# Substitutions in a minibinder against immunity protein Imm1

The target is immunity protein Imm1 from Actinomycetes.

Target sequence: MILNALTRHGWHYAETLEAQLQLASQLLETLPPESSTGRFRDPGGDAVFSFSDRIHDDVTELPTNFLRVGLNSKTGYGALIWFVSERDPRKGGIYEQTWISDNPSPPARDPRVVSDPGGPRFHHLRSTLPRARVQAAIDEFCRTGTGDRPACVDWVIGHPSGRRQDEPHIDYPPAVDDPWA

Starting binder sequence: MSERRRRRVLRRMIRALMDYLERKEGKNGENREVLMQLSLLFVNLRNGFRTFEKAFLQLFPEKAYRKFVRKFL

Predicted structure:
């Protein structure tokens, strides 16, 4: 199984466990933190990790499993989103939902971990994990090598944007009105 | 169109479609695959118009795509 990783710099690949762990560590170290410079605002970076029997790029079929990782290096917190596509052979149960990391001992203040850079939106603080817990989940993902959900952290049902099923709905202003009108 | 404007338009289209689909989330999770694909586009916007179109057409006809895109250009 090949680890496929997507960052703002493109696709990256690793085949051996040692190379996979090294790649994940390097990519997490290079994720940009949230920046609030006056002219340019960067909500922070994220990466998506997937396992497949082949490499994937912009012109090929996507992998069927995804572990999306956000990290704010300034606060030392990250967060995870995990799910599989309809094309994945694993069905039912956890494979029919999107899962967001869950922290029963959340930080006292919002650690500003990006969940959706398009808004931007940030993870609920209860979704955020210390960097070491984020790293442990990624290490498990690589050691398993199948794209299955890491067991070493807790999870709650949510959406690909990072919104949790158990949080009060927060309406972010849409980028536009109804796009169909 | 400049690369900066191109990225801005793409982000707005992705955000608008994701917001629409999330409002419809109660329909047996059928939009989850497309929402996943859209979330990947926010990570890397290179060649993103092609990928956005493919994702859009999984749920909607081409006529709807042309109408949608026109609102952002």
């Amino acid at each position: 199984m090949i680890l496929n990783a997507l960052t703002r710099h493109g696709w990256h690949y690793a085949e051996t466990l040692e190379a996979q762990l090294q790649l994940a560590s390097q990519l997490l170290e290079t994720l940009p933190p949230e920046s609030s410079t006056g002219r340019f605002r960067d909500p922070g970076g994220d990466a998506v990790f997937s396992f497949s029997d082949r490499i994937h790029d912009d012109v090929t079929e996507l992998p069927t499993n995804f572990l999306r990782v956000g990290l704010n290096s300034k606060t030392g917190y990250g967060a995870l989103i995990w799910f599989v596509s309809e094309r994945d052979p694993r069905k039912g149960g956890i494979y029919e939902q999107t899962w967001i990391s869950d922290n029963p001992s959340p930080p006292a203040r919002d650690p500003r971990v990006v969940s959706d850079p398009g808004g931007p939106r940030f993870h609920h603080l209860r979704s955020t994990l210390p960097r070491a817990r984020v790293q442990a989940a990624i290490d498990e993902f690589c050691r398993t090598g199948t794209g299955d959900r890491p067991a070493c952290v807790d999870w709650v049902i949510g959406h690909p944007s990072g919104r949790r099923q158990d949080e009060p709905h927060i309406d972010y202003p849409p980028a536009v009105d109804d796009p169909w009108a | 169109m400049s690369e900066r404007r191109r990225r801005r338009v793409l982000r707005r289209m992705i955000r608008a479609l994701m917001d629409y689909l999330e409002r419809k989330e109660g329909k047996n999770g059928e939009n989850r695959e497309v929402l996943m694909q859209l979330s990947l586009l926010f990570v890397n916007l290179r060649n993103g118009f092609r990928t956005f179109e493919k994702a859009f057409l999984q749920l909607f006809p081409e006529k709807a795509y042309r109408k949608f895109v026109r609102k952002f250009l």

All structures and binding outcomes described here come from computational prediction, and none has been measured.

## Helix 3 and the end of helix 2

Trial 1 makes the substitution R50A in the binder's helix 3, and it is predicted to be neutral. Neither the arginine nor the alanine holds a steady contact with the target, so shortening the side chain costs no evident interaction and adds none. The starting design remains the parent sequence.

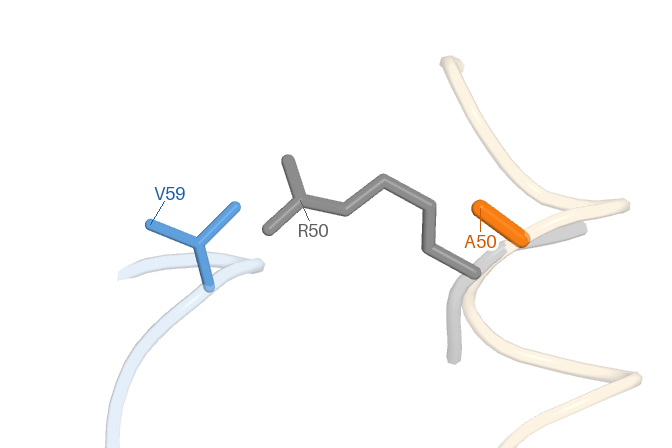
R50A near target V59, with the old side chain in gray, the new one in orange and target residues in blue, as in all the close-ups. The close-ups each come from a single predicted structure, whose polar contacts are dashed; the discussion ignores those that don't recur across predictions.

In trial 2, F42Q is expected to enhance affinity greatly. The phenylalanine, near the end of helix 2, lies against the target loop of D116, P117 and G118. Glutamine instead hydrogen bonds to target D116 and R68, and also packs against R68. Its amide can both donate and accept hydrogen bonds, which probably suits a site between an acid and a base better than an aromatic ring does. Elsewhere, binder M36 gains contact with target V84 and S85, while binder V43 loses a backbone hydrogen bond to target R8. F42Q is carried into the parent sequence.

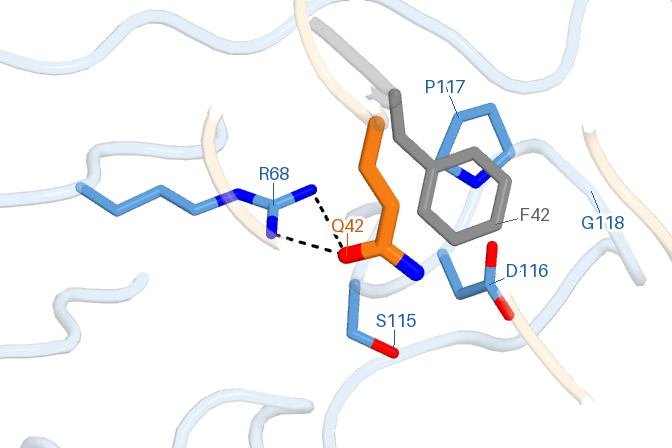
F42Q with target R68, D116, P117 and G118.

## Helix 4 and the middle of helix 2

Trial 3, F68M, leaves predicted affinity about the same. In helix 4, the phenylalanine rests on V176 and P179 of the target's C-terminal tail, whereas methionine rests on P179 and W180. A flexible nonpolar chain appears to be an adequate stand-in for the ring here. The parent sequence keeps F68.

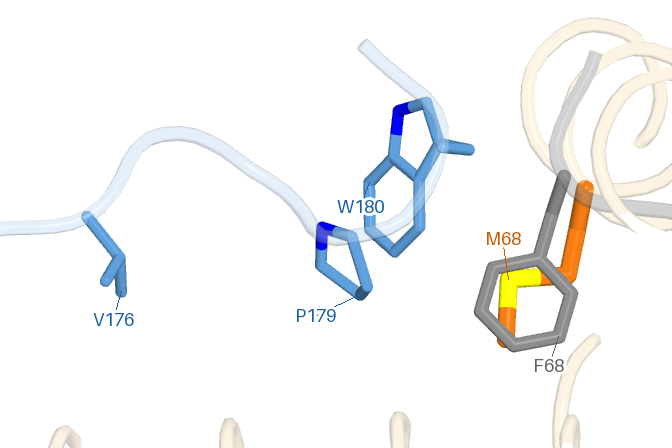
F68M with target V176, P179 and W180.

With M36K in trial 4, the design is predicted to bind better. The methionine, in the middle of helix 2, packs against target F66, F83, V84 and S85. Lysine retains the F83 contact and forms a hydrogen bond to the backbone of V84. A likely explanation is that its hydrocarbon stem still covers the aromatic ring while its amino group satisfies a backbone carbonyl.

Nearby, binder E33 gains contacts with target S85 and E86, although binder M18 and E22 lose contacts with target P160 and S161, respectively. The predicted gain may therefore reflect some resettling of the interface as well. The parent sequence now carries F42Q/M36K.

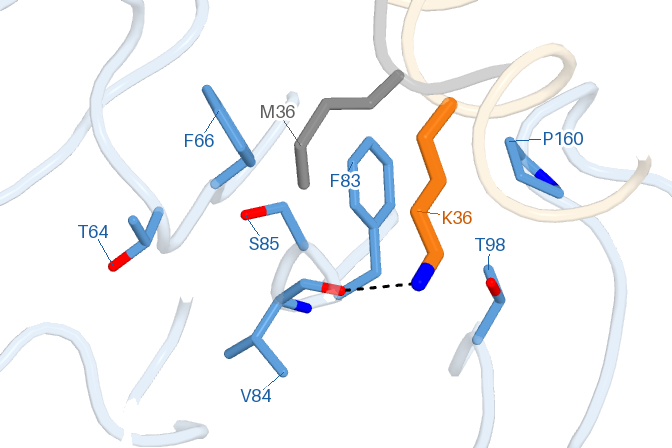
M36K with target F66, F83, V84 and S85.

## Around the edges of the interface

Trial 5 introduces R11Y in helix 1, and the design ranks level with the parent sequence. Arginine lies against target P43, P117 and G118, and tyrosine keeps the contacts with the prolines. Both an arginine stem and an aromatic face can pack on a proline ring, so the positive charge seems dispensable. R11 is retained.

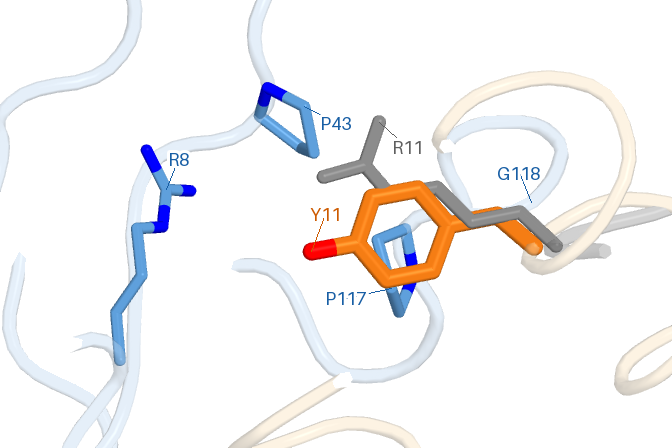
R11Y with target P43, P117 and G118.

The A64S substitution of trial 6 is predicted to be neutral. Alanine in helix 4 packs against target W180, while serine only grazes P179 and W180. The hydroxyl finds no steady hydrogen bond, and the small nonpolar contact it weakens apparently matters little. The parent sequence keeps alanine.

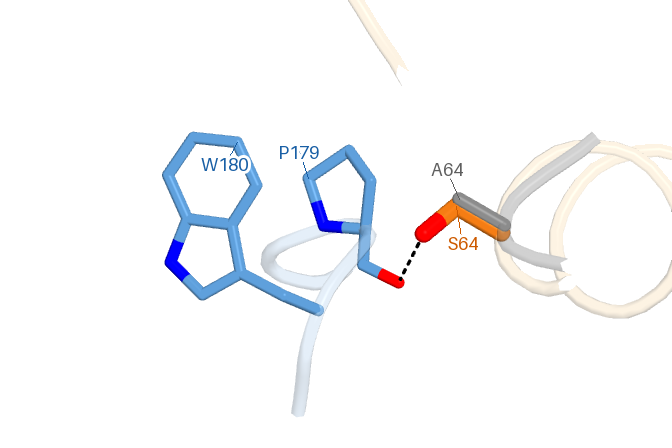
A64S with target P179 and W180.

Trial 7 reverses a charge in helix 2 with E33K, and predicted affinity is essentially unchanged. The glutamate touches target S85 and E86 and hydrogen bonds to the E86 backbone, but it also brings two negative charges together. Lysine replaces that pairing with a salt bridge to E86, giving up the backbone bond and the S85 contact. These effects may cancel, or water may screen the charges enough that neither matters much. E33 stays.

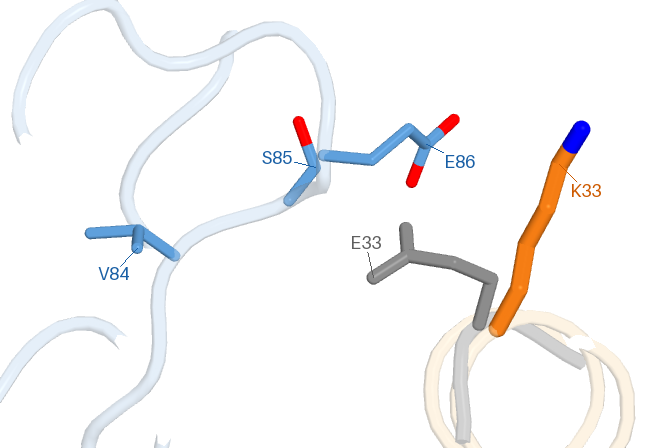
E33K with target S85 and E86.

For R15K in trial 8, no real change in affinity is expected. The arginine in helix 1 packs against target D116 and R121, placing its positive charge near that of R121. Lysine touches target D116, G118 and G119 and has the same like-charge neighbour. The electrostatic situation is much as before, and the substitution is not adopted.

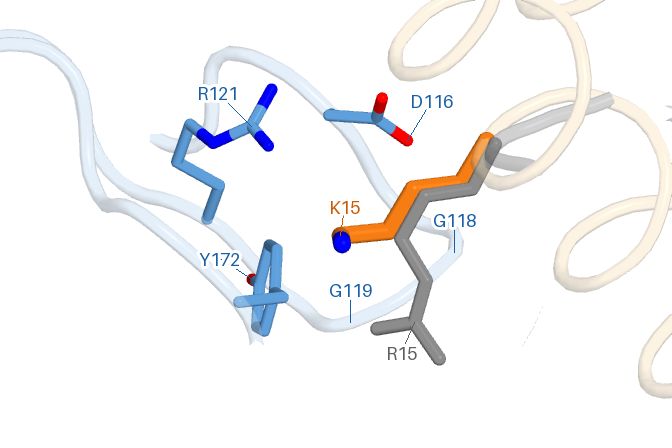
R15K with target D116, G118, G119 and R121.

Trial 9 tests E33Q, which ranks about the same as the parent sequence. Glutamine preserves the packing on target E86 and the hydrogen bond to its backbone, loses the S85 contact and removes the like-charge pairing. Negative, positive and uncharged residues have now performed alike at binder position 33, suggesting that its charge has little influence. The glutamate is kept.

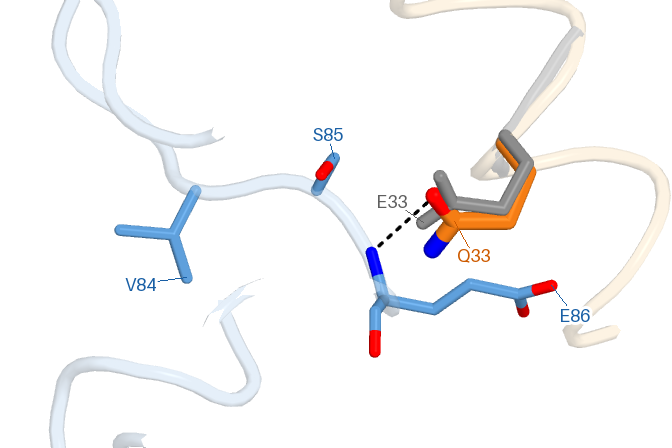
E33Q with target S85 and E86.

In trial 10, Y20E is predicted to bind about as well as the parent sequence. The tyrosine in helix 1 lies along target D177, D178 and P179, whereas glutamate contacts W180. Binder L17 and F68 also pick up W180 as binder A64 loses it, and binder K67 hydrogen bonds to the backbone of target A181. The target's tail seems able to settle in another arrangement, which may offset the loss of the ring. Y20 remains in the parent sequence.

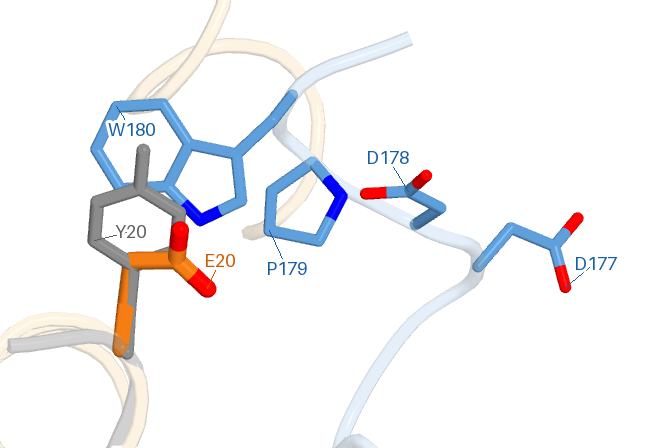
Y20E with target D177, D178, P179 and W180.

## Helix 2 and its neighbours in helix 1

Trial 11, L35H, is predicted to be strongly deleterious. Both leucine and histidine at this helix 2 position pack against target P160, so the contacts alone do not explain the result. One possibility is that the flat, polar imidazole fits less well than leucine and is costly to shield from water without a hydrogen-bond partner. The parent sequence keeps L35.

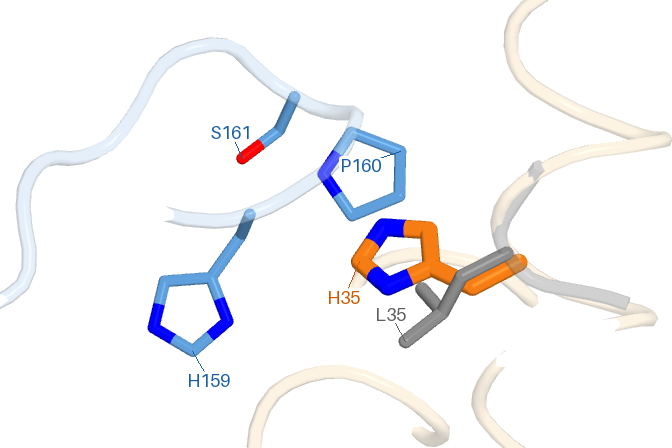
L35H with target H159, P160 and S161.

Predicted affinity is far lower with V43Y in trial 12. At the end of helix 2, valine nestles among target L6, T7, D46, V48 and R68. Tyrosine loses T7 but keeps the others and adds hydrogen bonds to D46 and R68. Meanwhile, in helix 1, binder R4 loses contact with target F40, and binder R11 with target P43 and P117. The large ring probably overfills the site and shifts the binder, at a cost the new hydrogen bonds cannot repay. V43Y is discarded.

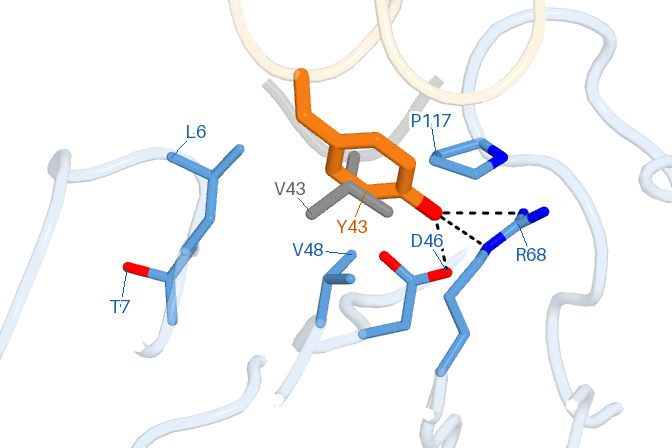
V43Y with target L6, T7, D46, V48 and R68.

Trial 13 shortens a helix 1 side chain with R23T and is predicted to be neutral. Arginine reaches target H169, while threonine makes no steady contact. The H169 interaction thus seems to contribute little, a reminder that touching the target does not make a residue essential. The parent sequence is unchanged.

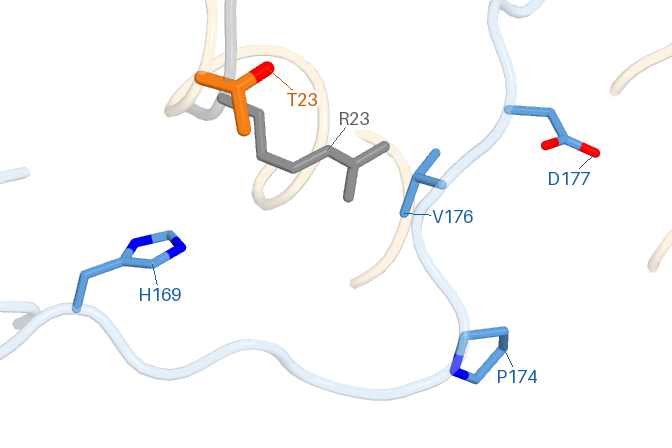
R23T with target H169, P174, V176 and D177.

R15M, in trial 14, ranks alongside the parent sequence. Methionine keeps the arginine's packing against target D116 and R121, adds G118 and G119, and removes the positive charge beside R121. That relief brings no predicted gain, perhaps because any attraction to D116 disappears with it. Together with R15K, this suggests that a long, flexible side chain suffices here, charged or not. R15 is kept.

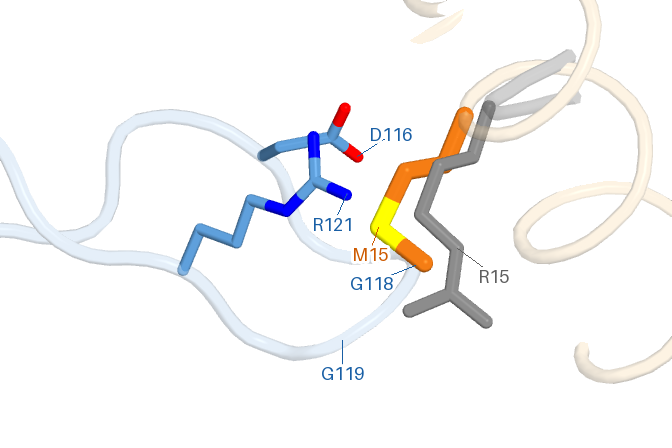
R15M with target D116, G118, G119 and R121.

In trial 15, V43M is expected to reduce affinity sharply. Methionine keeps the valine's contacts with target L6, D46 and V48 and reaches A47, but loses T7 and R68. As with V43Y, binder R11 no longer packs on target P43 and P117. Because an aromatic and a flexible nonpolar replacement both fare so poorly, the likely requirement is valine's compact, branched shape, with hydrophobicity alone being insufficient. The parent sequence retains V43.

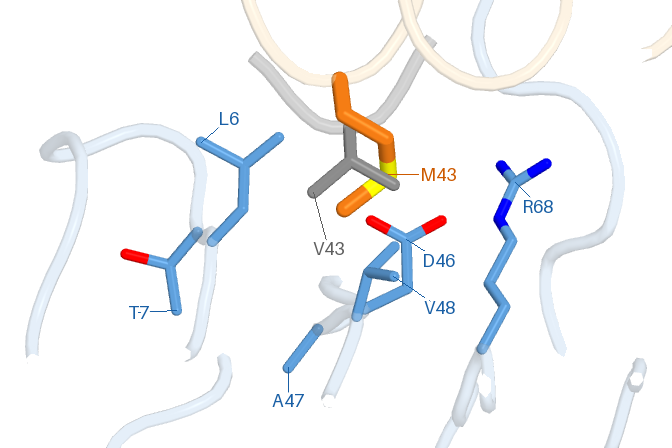
V43M with target L6, T7, D46, A47, V48 and R68.

Trial 16 places R32I in helix 2, with little effect on predicted affinity. Arginine hydrogen bonds to the backbone of target E96, whereas isoleucine packs against target P160. A polar contact appears to be traded for a nonpolar one of similar value. Binder R11 also loses target P43 here, so that loss by itself is unlikely to explain the results at position 43. R32 stays.

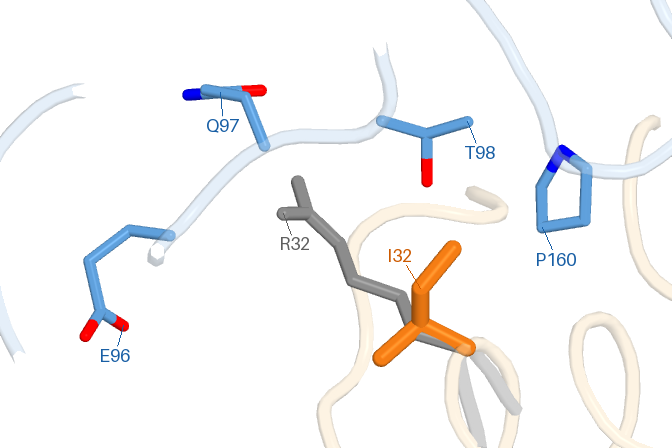
R32I with target E96, Q97, T98 and P160.

## Helix 4 and the target's tail

With F68R in trial 17, the design is predicted to bind much worse. Phenylalanine packs on target P179, while arginine contacts W180 instead. Binder Y20 loses target D177, binder A64 loses W180, and binder S39 in helix 2 loses target F83. Although the tail contains aspartates, the arginine forms no salt bridge with them. Methionine was tolerated at this position in an earlier parent sequence and kept the P179 contact, so the position probably needs a nonpolar side chain more than an aromatic one. F68R is not adopted.

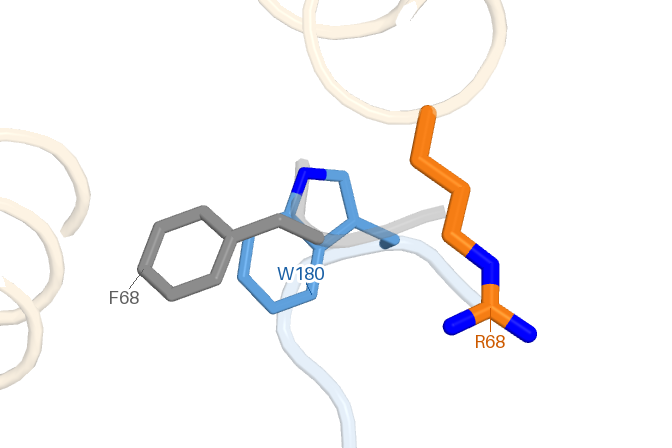
F68R with target W180, shown with the old binder superimposed on the new pose.

## The resulting interface

The best design overall carries F42Q/M36K. It ranks far higher than the starting design, and its interface is predicted with confidence.

Final binder sequence: MSERRRRRVLRRMIRALMDYLERKEGKNGENREVLKQLSLLQVNLRNGFRTFEKAFLQLFPEKAYRKFVRKFL

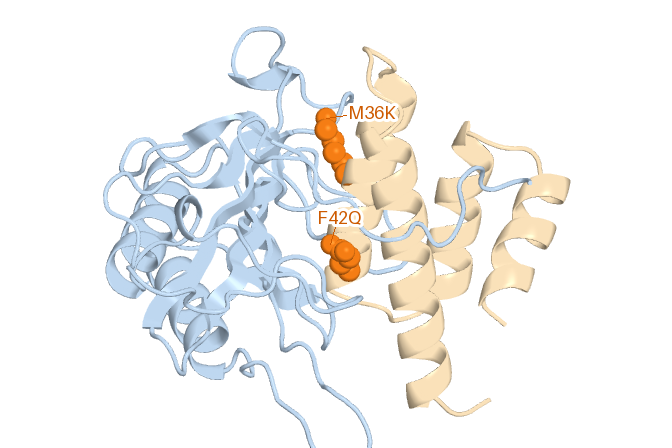
The whole final complex, with the target in pale blue, the binder in pale orange and the side chains that differ from the start as orange spheres.

The predictions favor an interface built around the binder's helix 2, with polar groups that meet specific partners. At position 42 they prefer glutamine, linking target R68 and D116, to phenylalanine. At position 36 they prefer lysine, which packs on target F83 and bonds to the V84 backbone, to methionine. Alongside these, binder L40 packs on target V48, F66 and F83, and binder S39 hydrogen bonds to target R68 and the P160 backbone, although neither position was varied.

The predictions also favor preserving the nonpolar contacts: a compact valine at binder position 43 against target L6, T7 and V48, leucine at 35 against target P160, and phenylalanine or methionine at 68 against target P179. The changes to avoid are larger side chains at 43, even those that add hydrogen bonds, histidine at 35 and arginine at 68.

Binder positions 11, 15, 20, 23, 32, 33, 50 and 64 tolerate the substitutions tried, and neither adding a salt bridge nor removing a like-charge pairing among them raises predicted affinity. In these models, the target responds mainly to close fit and well-placed hydrogen bonds along helix 2, supported by nonpolar packing against its C-terminal tail.